# Side-chain replacements in a nanobody against an acyl carrier protein

Target, acyl carrier protein from Photorhabdus luminescens: MNQLEIVARESLVASLTISITAQAISLQENMSDAYGLTSLNKVLFITSLCNKMKIDLSRFTEDDLENMRTLGNVIDILSAHAAT

Starting nanobody (VHH): QVKLQESGGGLVQPGGSLRLSCASSVPIRSILLMGWYRQAPGKQRELVAGILRNGETGYADSVKGRFTISRDDAKNTVFLQMNSLTTEDTAVYYCNAILVEGTPLQLYWGQGTQVTVSS

Predicted starting complex, target first:
């Protein structure tokens, strides 16, 4: 498991109101449906994750945030921008 | 360059109230998220409250029921009303904004305003 996935899992857990371990989060589940992630907490989660990973938030658009529906989406999108 | 300016901090007794303001140099209706964070000595910066462009608000558990975030689009200002203050609320309070003006997201921080709750 790479560092981005580890930090992403931990950051998502910290943004949820339910009790769940980082390892129990599915990369394929819709985060709102499966884990109750609110729109506000999603924006805060992504901002915190980018800060921790030193990924420039200005490389993303509001549409990018909308398309981050699963944790897998988040990791893929951030990996693509981190590589450049 | 977007500028955020906090004001309204100060010294207050336990049980007292303060209202923080965060003025933005750009229209706040173009801002995706405005929020208040705080940092007490020796602690990490933590979220206090946030407000999305669509009006959704959120609060840290430690301030729910005591703090209220609101905004005034005409004044380009977000407010944090802080009631029933305790010494544990002592911190530097920072305004934060995520703008959606243009294609990329833009993250900005204010300089901070000190809130001290002391007898």
């Amino acid at each position: 498991m790479n560092q981005l996935e580890i930090v992403a899992r931990e950051s998502l857990v910290a943004s949820l109101t339910i009790s769940i371990t980082a390892q129990a989060i599915s990369l394929q589940e819709n985060m709102s449906d499966a884990y109750g992630l609110t729109s506000l907490n999603k924006v805060l989660f992504i901002t915190s994750l980018c800060n921790k990973m030193k990924i420039d938030l200005s490389r993303f658009t509001e549409d990018d945030l909308e398309n981050m529906r699963t944790l897998g989406n988040v990791i893929d999108i951030l990996s693509a921008h981190a590589a450049t | 360059q977007v500028k955020l300016q906090e004001s309204g901090g100060g010294l207050v007794q336990p049980g007292g109230s303060l209202r923080l303001s965060c003025a933005s140099s750009v229209p706040i209706r173009s801002i995706l998220l405005m929020g208040w964070y705080r940092q007490a000595p020796g602690k990490q910066r933590e979220l206090v409250a946030g407000i999305l462009r669509n009006g959704e608000t959120g609060y840290a558990d430690s301030v729910k029921g005591r703090f209220t975030i609101s905004r005034d689009d005409a004044k380009n200002t977000v407010f944090l009303q802080m009631n029933s203050l305790t010494t544990e609320d002592t911190a530097v309070y920072y305004c934060n904004a995520i703008l959606v003006e243009g294609t990329p997201l833009q993250l900005y921080w204010g300089q901070g305003t000190q809130v001290t709750v002391s007898s």

The site is mostly helical. The binder's CDR1 and CDR2 loops cover a hydrophobic patch formed by target L40, V43 and L44, while CDR3 lies against target T47 and the stretch from L57 to L65. Numbering is sequential along each chain and follows no antibody scheme.

All structures and binding outcomes here are computed, and none is measured. Each mutant is compared with its parent, the best design up to that point.

## CDR1 and CDR2 at the hydrophobic patch

The first mutant combines L33S and T57L. Binder L33 rests on target L40, V43 and L44, whereas binder T57 only grazes target L40. The predicted effect on binding is unfavorable. No reliable pose emerges. Serine probably covers the patch poorly, although the two replacements cannot be separated.

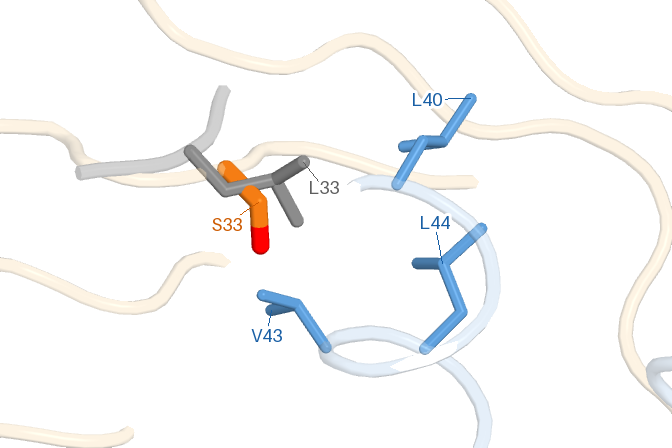
L33S beside target L40, V43 and L44, with the old side chain gray, the new one orange and target residues blue. Only one of the repeated predictions is pictured each time, with dashes for its possible hydrogen bonds; the text counts only contacts that most of the models share.

L33W puts a large aromatic ring in place of the same leucine on target L40, V43 and L44. Incorporating it is expected to reduce affinity. The mutant cannot be placed with confidence, and the ring may be too bulky for the space.

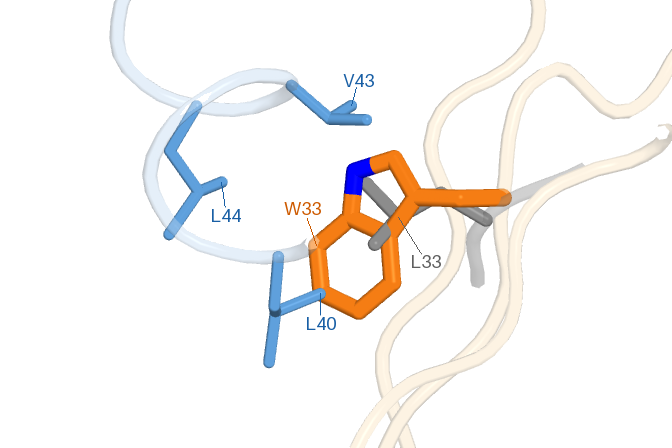
L33W with target L40, V43 and L44.

E56V replaces a CDR2 glutamate that lies against target L40 and hydrogen-bonds to its backbone. The computed verdict is reduced binding. The pose is uncertain, but a valine side chain cannot accept a hydrogen bond, which plausibly accounts for the loss.

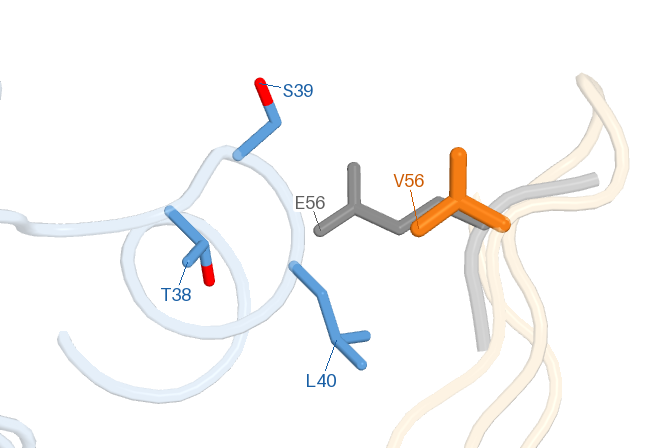
E56V laid onto the parent's pose, with target T38, S39 and L40.

L32V is paired with T57L. Binder L32 contacts target V43, and binder T57 brushes target L40. The mutant's modelled grip is looser than the parent's. No dependable pose results. The shorter valine may fall short of target V43, though T57L could also be responsible.

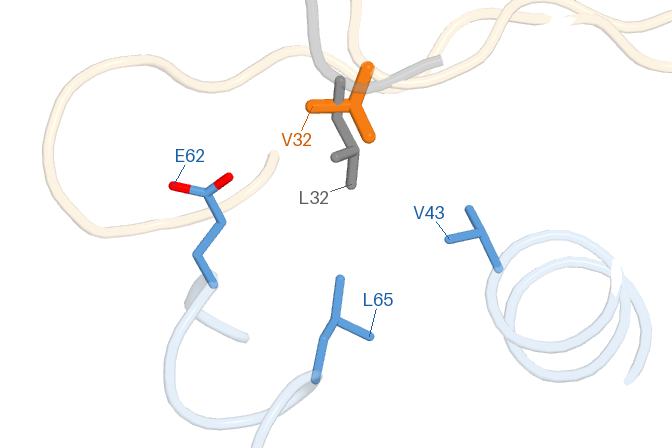
L32V with target V43, E62 and L65.

G50L adds a side chain where a CDR2 glycine just reaches target L40. Its effect on binding is predicted to be unfavorable. The binding geometry is unresolved, and leucine may crowd a space that glycine leaves open.

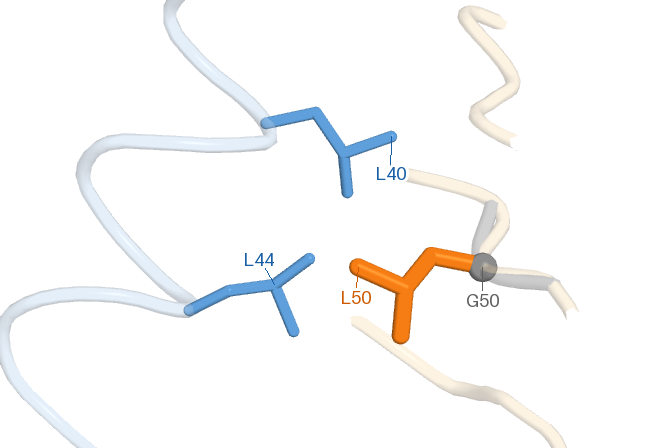
G50L laid onto the parent's pose, with target L40 and L44.

## CDR3 along the target loop, and the rim of the patch

Q106Y, still made on the starting design, replaces a CDR3 glutamine with no lasting target contact. Incorporating it is predicted to boost affinity, and the mutant becomes the parent. The tyrosine lies against target S58, and binder E56 gains a hydrogen bond to target T38. The ring probably supplies a packing surface that the flexible glutamine does not.

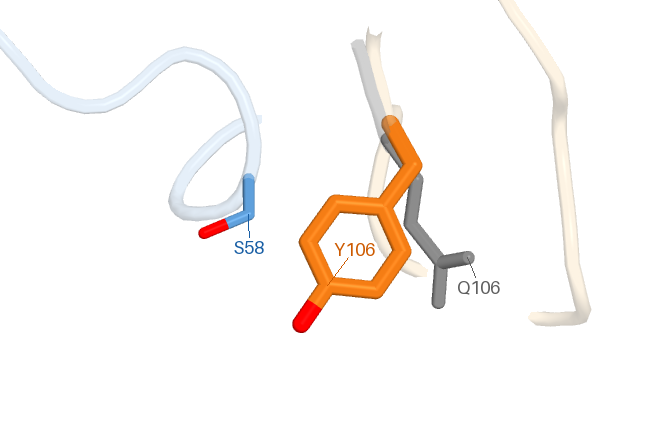
Q106Y with target S58.

I98S and L105I change CDR3 together. Binder I98 contacts target T47, while binder L105 nestles among target L57, F60, T61 and L65 and forms backbone-to-backbone hydrogen bonds with target S58 and F60. The modelled verdict is reduced binding. No convincing pose is found. Lost nonpolar surface at binder position 98 or awkward branching at 105 could each contribute.

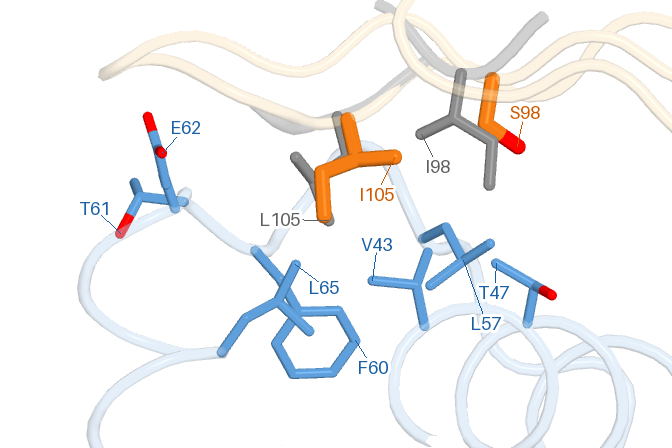
L105I and I98S with target V43, T47, L57, F60, T61, E62 and L65.

L33V shortens the CDR1 leucine that covers target L40, V43 and L44. The predicted grip is looser than before, and the pose is unreliable. Since valine and tryptophan each fall behind as single replacements, the position appears to need leucine's size and shape as well as its hydrophobicity.

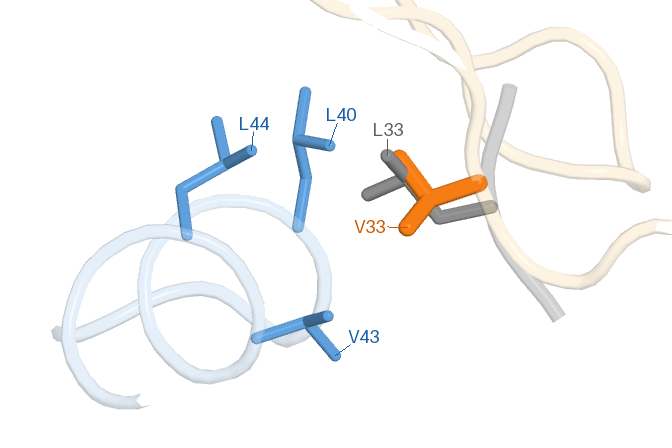
L33V with target L40, V43 and L44.

T57I replaces the CDR2 threonine at the edge of target L40. The computed effect on binding is favorable, and the replacement is carried forward. Isoleucine still only grazes target L40, and binder L33 loses its packing against that residue, so the contacts do not explain the gain.

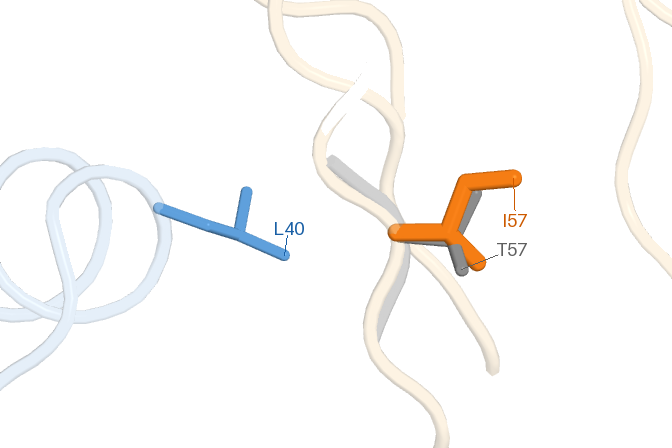
T57I with target L40.

L52F is combined with I57L. In this parent, binder L52 sits against target S39, L40 and V43, and binder I57 skims target L40. Incorporating the pair is expected to reduce affinity sharply. The mutant has no trustworthy pose. Phenylalanine may overfill the space, but its effect is not isolated from that of I57L.

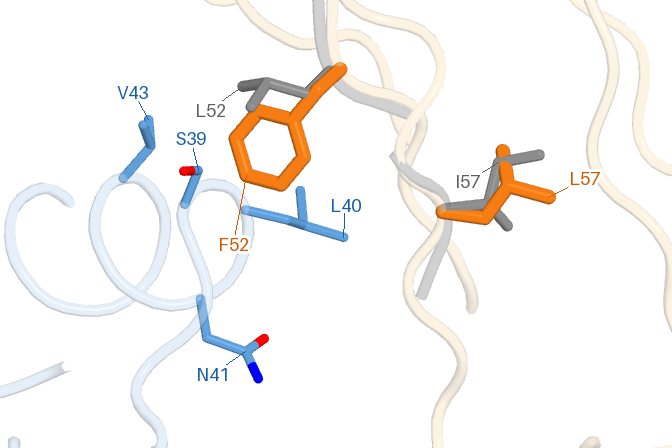
L52F and I57L laid onto the parent's pose, with target S39, L40, N41 and V43.

## CDR3 and target residues 57 to 65

G102R replaces a CDR3 glycine that makes no persistent target contact. The predicted verdict is reduced binding. Arginine finds no steady partner either, and binder L105 loses its backbone hydrogen bond to target S58. Glycine may allow a loop conformation that keeps the two backbones aligned.

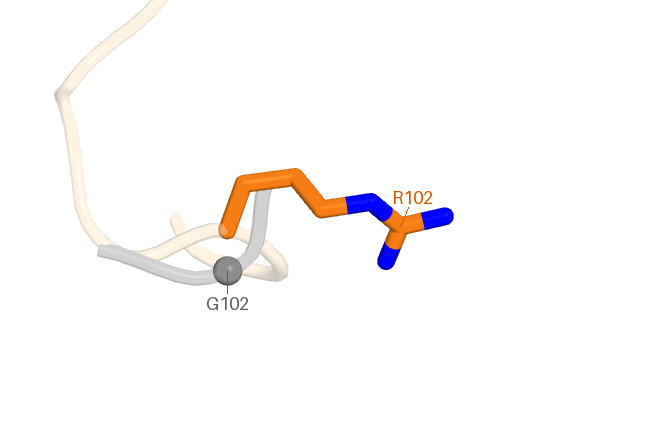
G102R, with no target residue close enough to be drawn.

L105Y replaces the leucine that here contacts target L57, T61 and L65 and pairs its backbone with target S58 and F60. The modelled grip is far looser than before. No pose can be assigned confidently. The larger, polar-tipped ring probably fits this largely nonpolar recess badly and may disturb the backbone pairing.

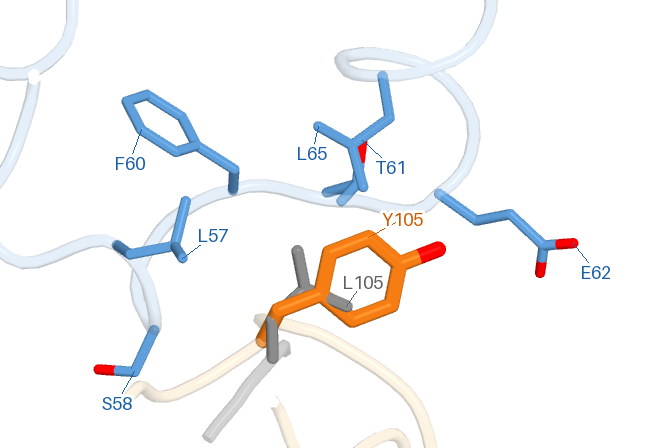
L105Y with target L57, S58, F60, T61, E62 and L65.

V100T introduces a hydroxyl where a CDR3 valine leans on target E62. The predicted effect on binding is essentially null, and the parent is retained. Threonine keeps the same contact, suggesting that its similar shape suffices despite the added polarity.

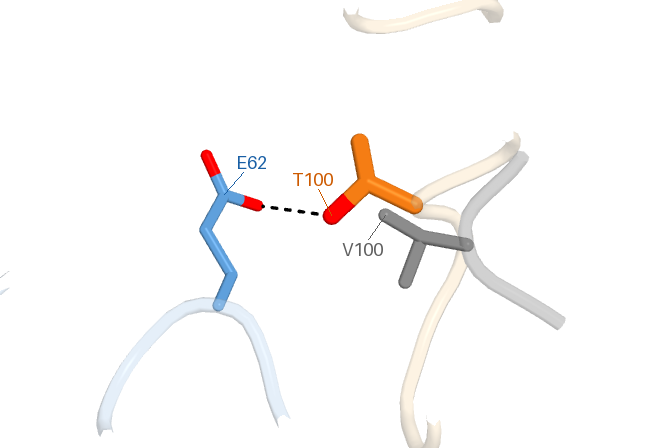
V100T with target E62.

E101I and T103R are made together. Binder E101 has no stable target contact, and binder T103 rests on target T61. Incorporating both is expected to boost affinity, and both are kept. Arginine preserves the contact with target T61 and adds a salt bridge to target D63, while binder I101 finds no steady partner. Binder L33 also regains its packing on target L40. A more positive loop plausibly suits this acidic stretch, but neither replacement can be credited alone.

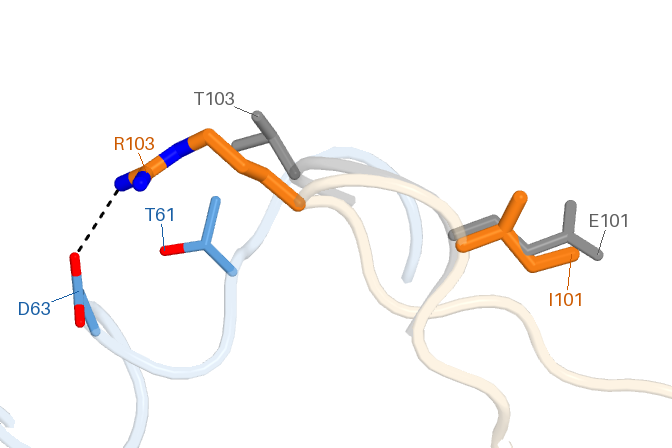
T103R and E101I with target T61 and D63.

## The interface margins and loop bases

L107E replaces a CDR3 leucine that now only brushes target T47 and L57. The computed verdict is improved binding, making this mutant the parent. Glutamate hydrogen-bonds to target N51, and this polar link is apparently worth more than the marginal hydrophobic contact.

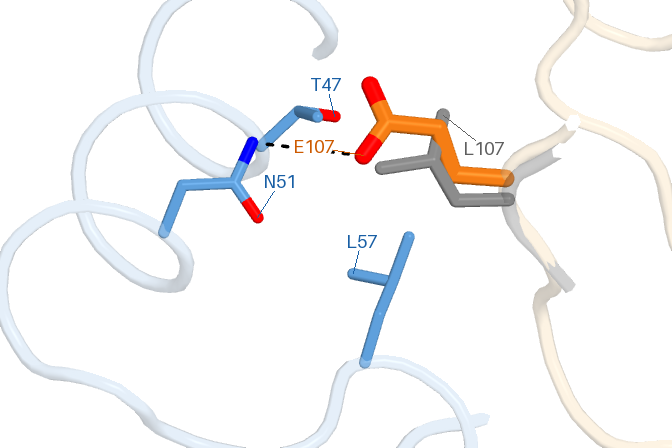
L107E with target T47, N51 and L57.

I57V and E107V replace the isoleucine grazing target L40 and the glutamate bonded to target N51. The mutant's predicted grip is much looser than the parent's. Binder V57 keeps the glancing contact, while binder V107 lies against target L57 without the hydrogen bond. Losing that bond is a likely cause, although I57V may contribute.

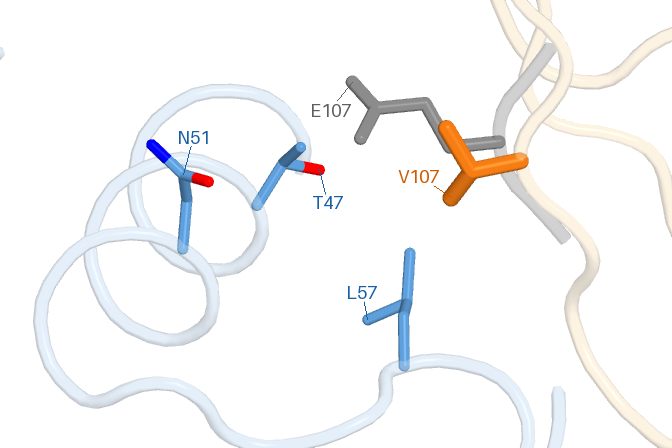
E107V with target T47, N51 and L57.

E56Q and I57P alter adjacent CDR2 residues. Binder E56 hydrogen-bonds to target T38 and the backbone of target L40, against which it also packs, and binder I57 skims the same leucine. The modelled effect on binding is strongly unfavorable. Glutamine only brushes target T38, S39 and L40, proline grazes target L40, and binder R103 loses its salt bridge to target D63. The neutral amide may be a poorer acceptor here, or proline may distort the backbone.

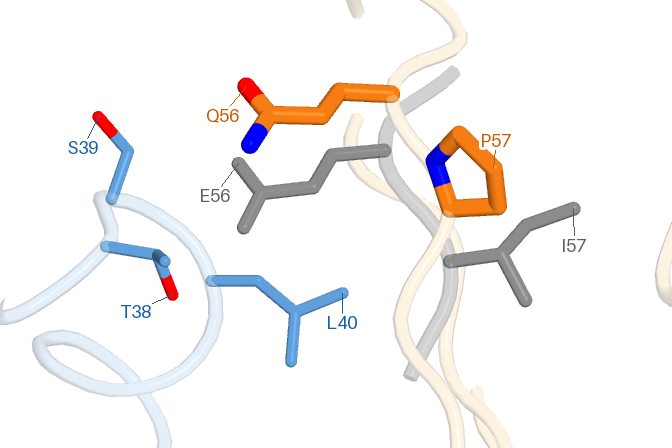
E56Q and I57P with target T38, S39 and L40.

L105D is paired with E107Q. Binder L105 sits among target L57, F60, T61 and L65, with backbone bonds to target S58 and F60, and binder E107 bonds to target N51. Incorporating the pair is predicted to reduce affinity greatly. Neither new residue holds a target contact, the pose shifts, and binder E56 loses its hydrogen bonds and packing. The cost of burying aspartate among nonpolar residues is a probable cause, with the share due to E107Q unknown.

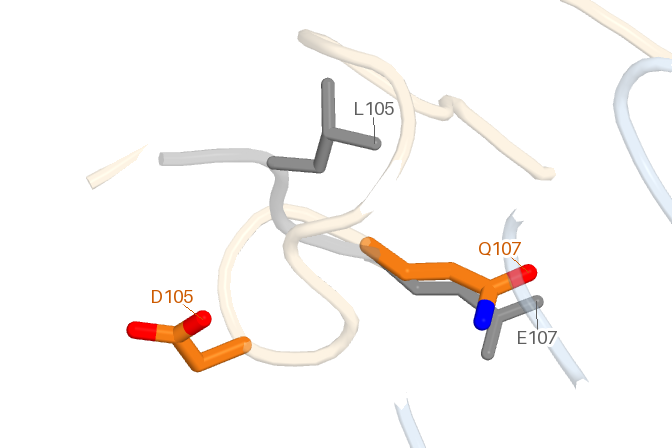
L105D and E107Q, with the parent laid onto the new pose and no target residue close enough to be drawn.

M34A in CDR1 and L99V in CDR3 shrink two side chains that have no sustained contact with the target. The predicted verdict is improved binding, and both replacements are kept. Neither new residue engages the target steadily, so the contacts leave the gain unexplained. An indirect effect on how the loops sit is possible.

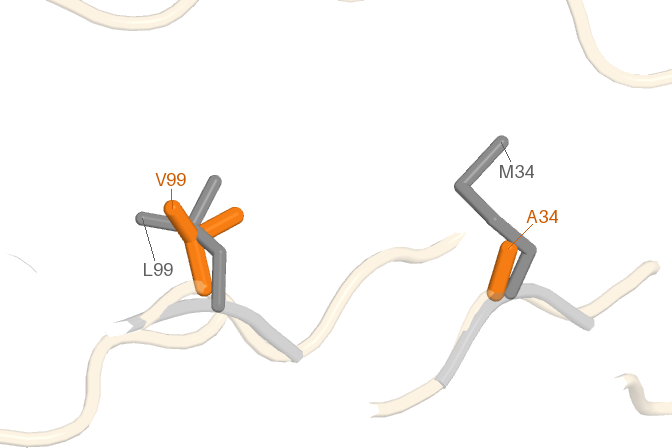
M34A and L99V, with no target residue close enough to be drawn.

## The whole interface

The best design overall carries M34A, T57I, L99V, E101I, T103R, Q106Y and L107E. It is predicted to bind far better than the starting nanobody, and its interface is modelled with confidence.

Final sequence: QVKLQESGGGLVQPGGSLRLSCASSVPIRSILLAGWYRQAPGKQRELVAGILRNGEIGYADSVKGRFTISRDDAKNTVFLQMNSLTTEDTAVYYCNAIVVIGRPLYEYWGQGTQVTVSS

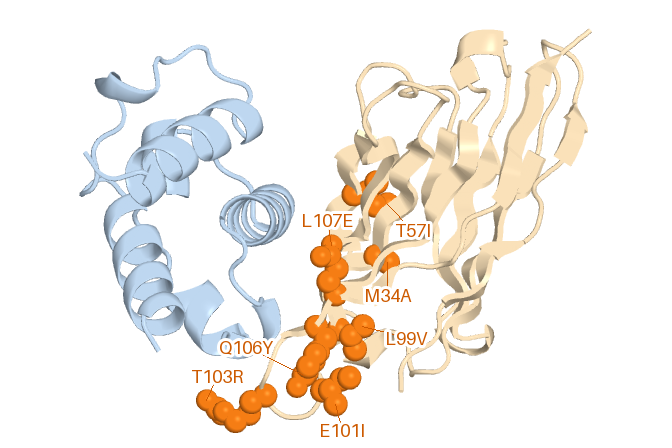
The final complex, with the target pale blue, the binder pale orange and side chains that differ from the start as orange spheres.

The predictions favor a binder with two closely fitted aliphatic regions. Binder L32, L33 and L52, together with framework L47, cover the patch at target L40, V43 and L44. Binder L105 sits among target L57, F60, T61 and L65 and pairs its backbone with the target's, while binder I98 covers target T47 and L57. Single replacements support leucine most directly at binder positions 33 and 105.

Around these regions, the predictions favor side chains with specific partners: glutamate at binder 56 for target T38 and the L40 backbone, glutamate at binder 107 for target N51, and tyrosine at binder 106 against target S58. Isoleucine is favored at binder 57 for reasons the contacts do not reveal. Arginine at binder 103, facing target D63, is supported only jointly with E101I, and the smaller residues at binder 34 and 99 only as a pair.

The predictions disfavor aromatic bulk at binder 33 or 105, a shorter side chain at 33, loss of the carboxylate at 56, and large residues in place of the glycines at 50 and 102. On the less direct evidence of a double mutant, they also disfavor a negative charge at binder 105.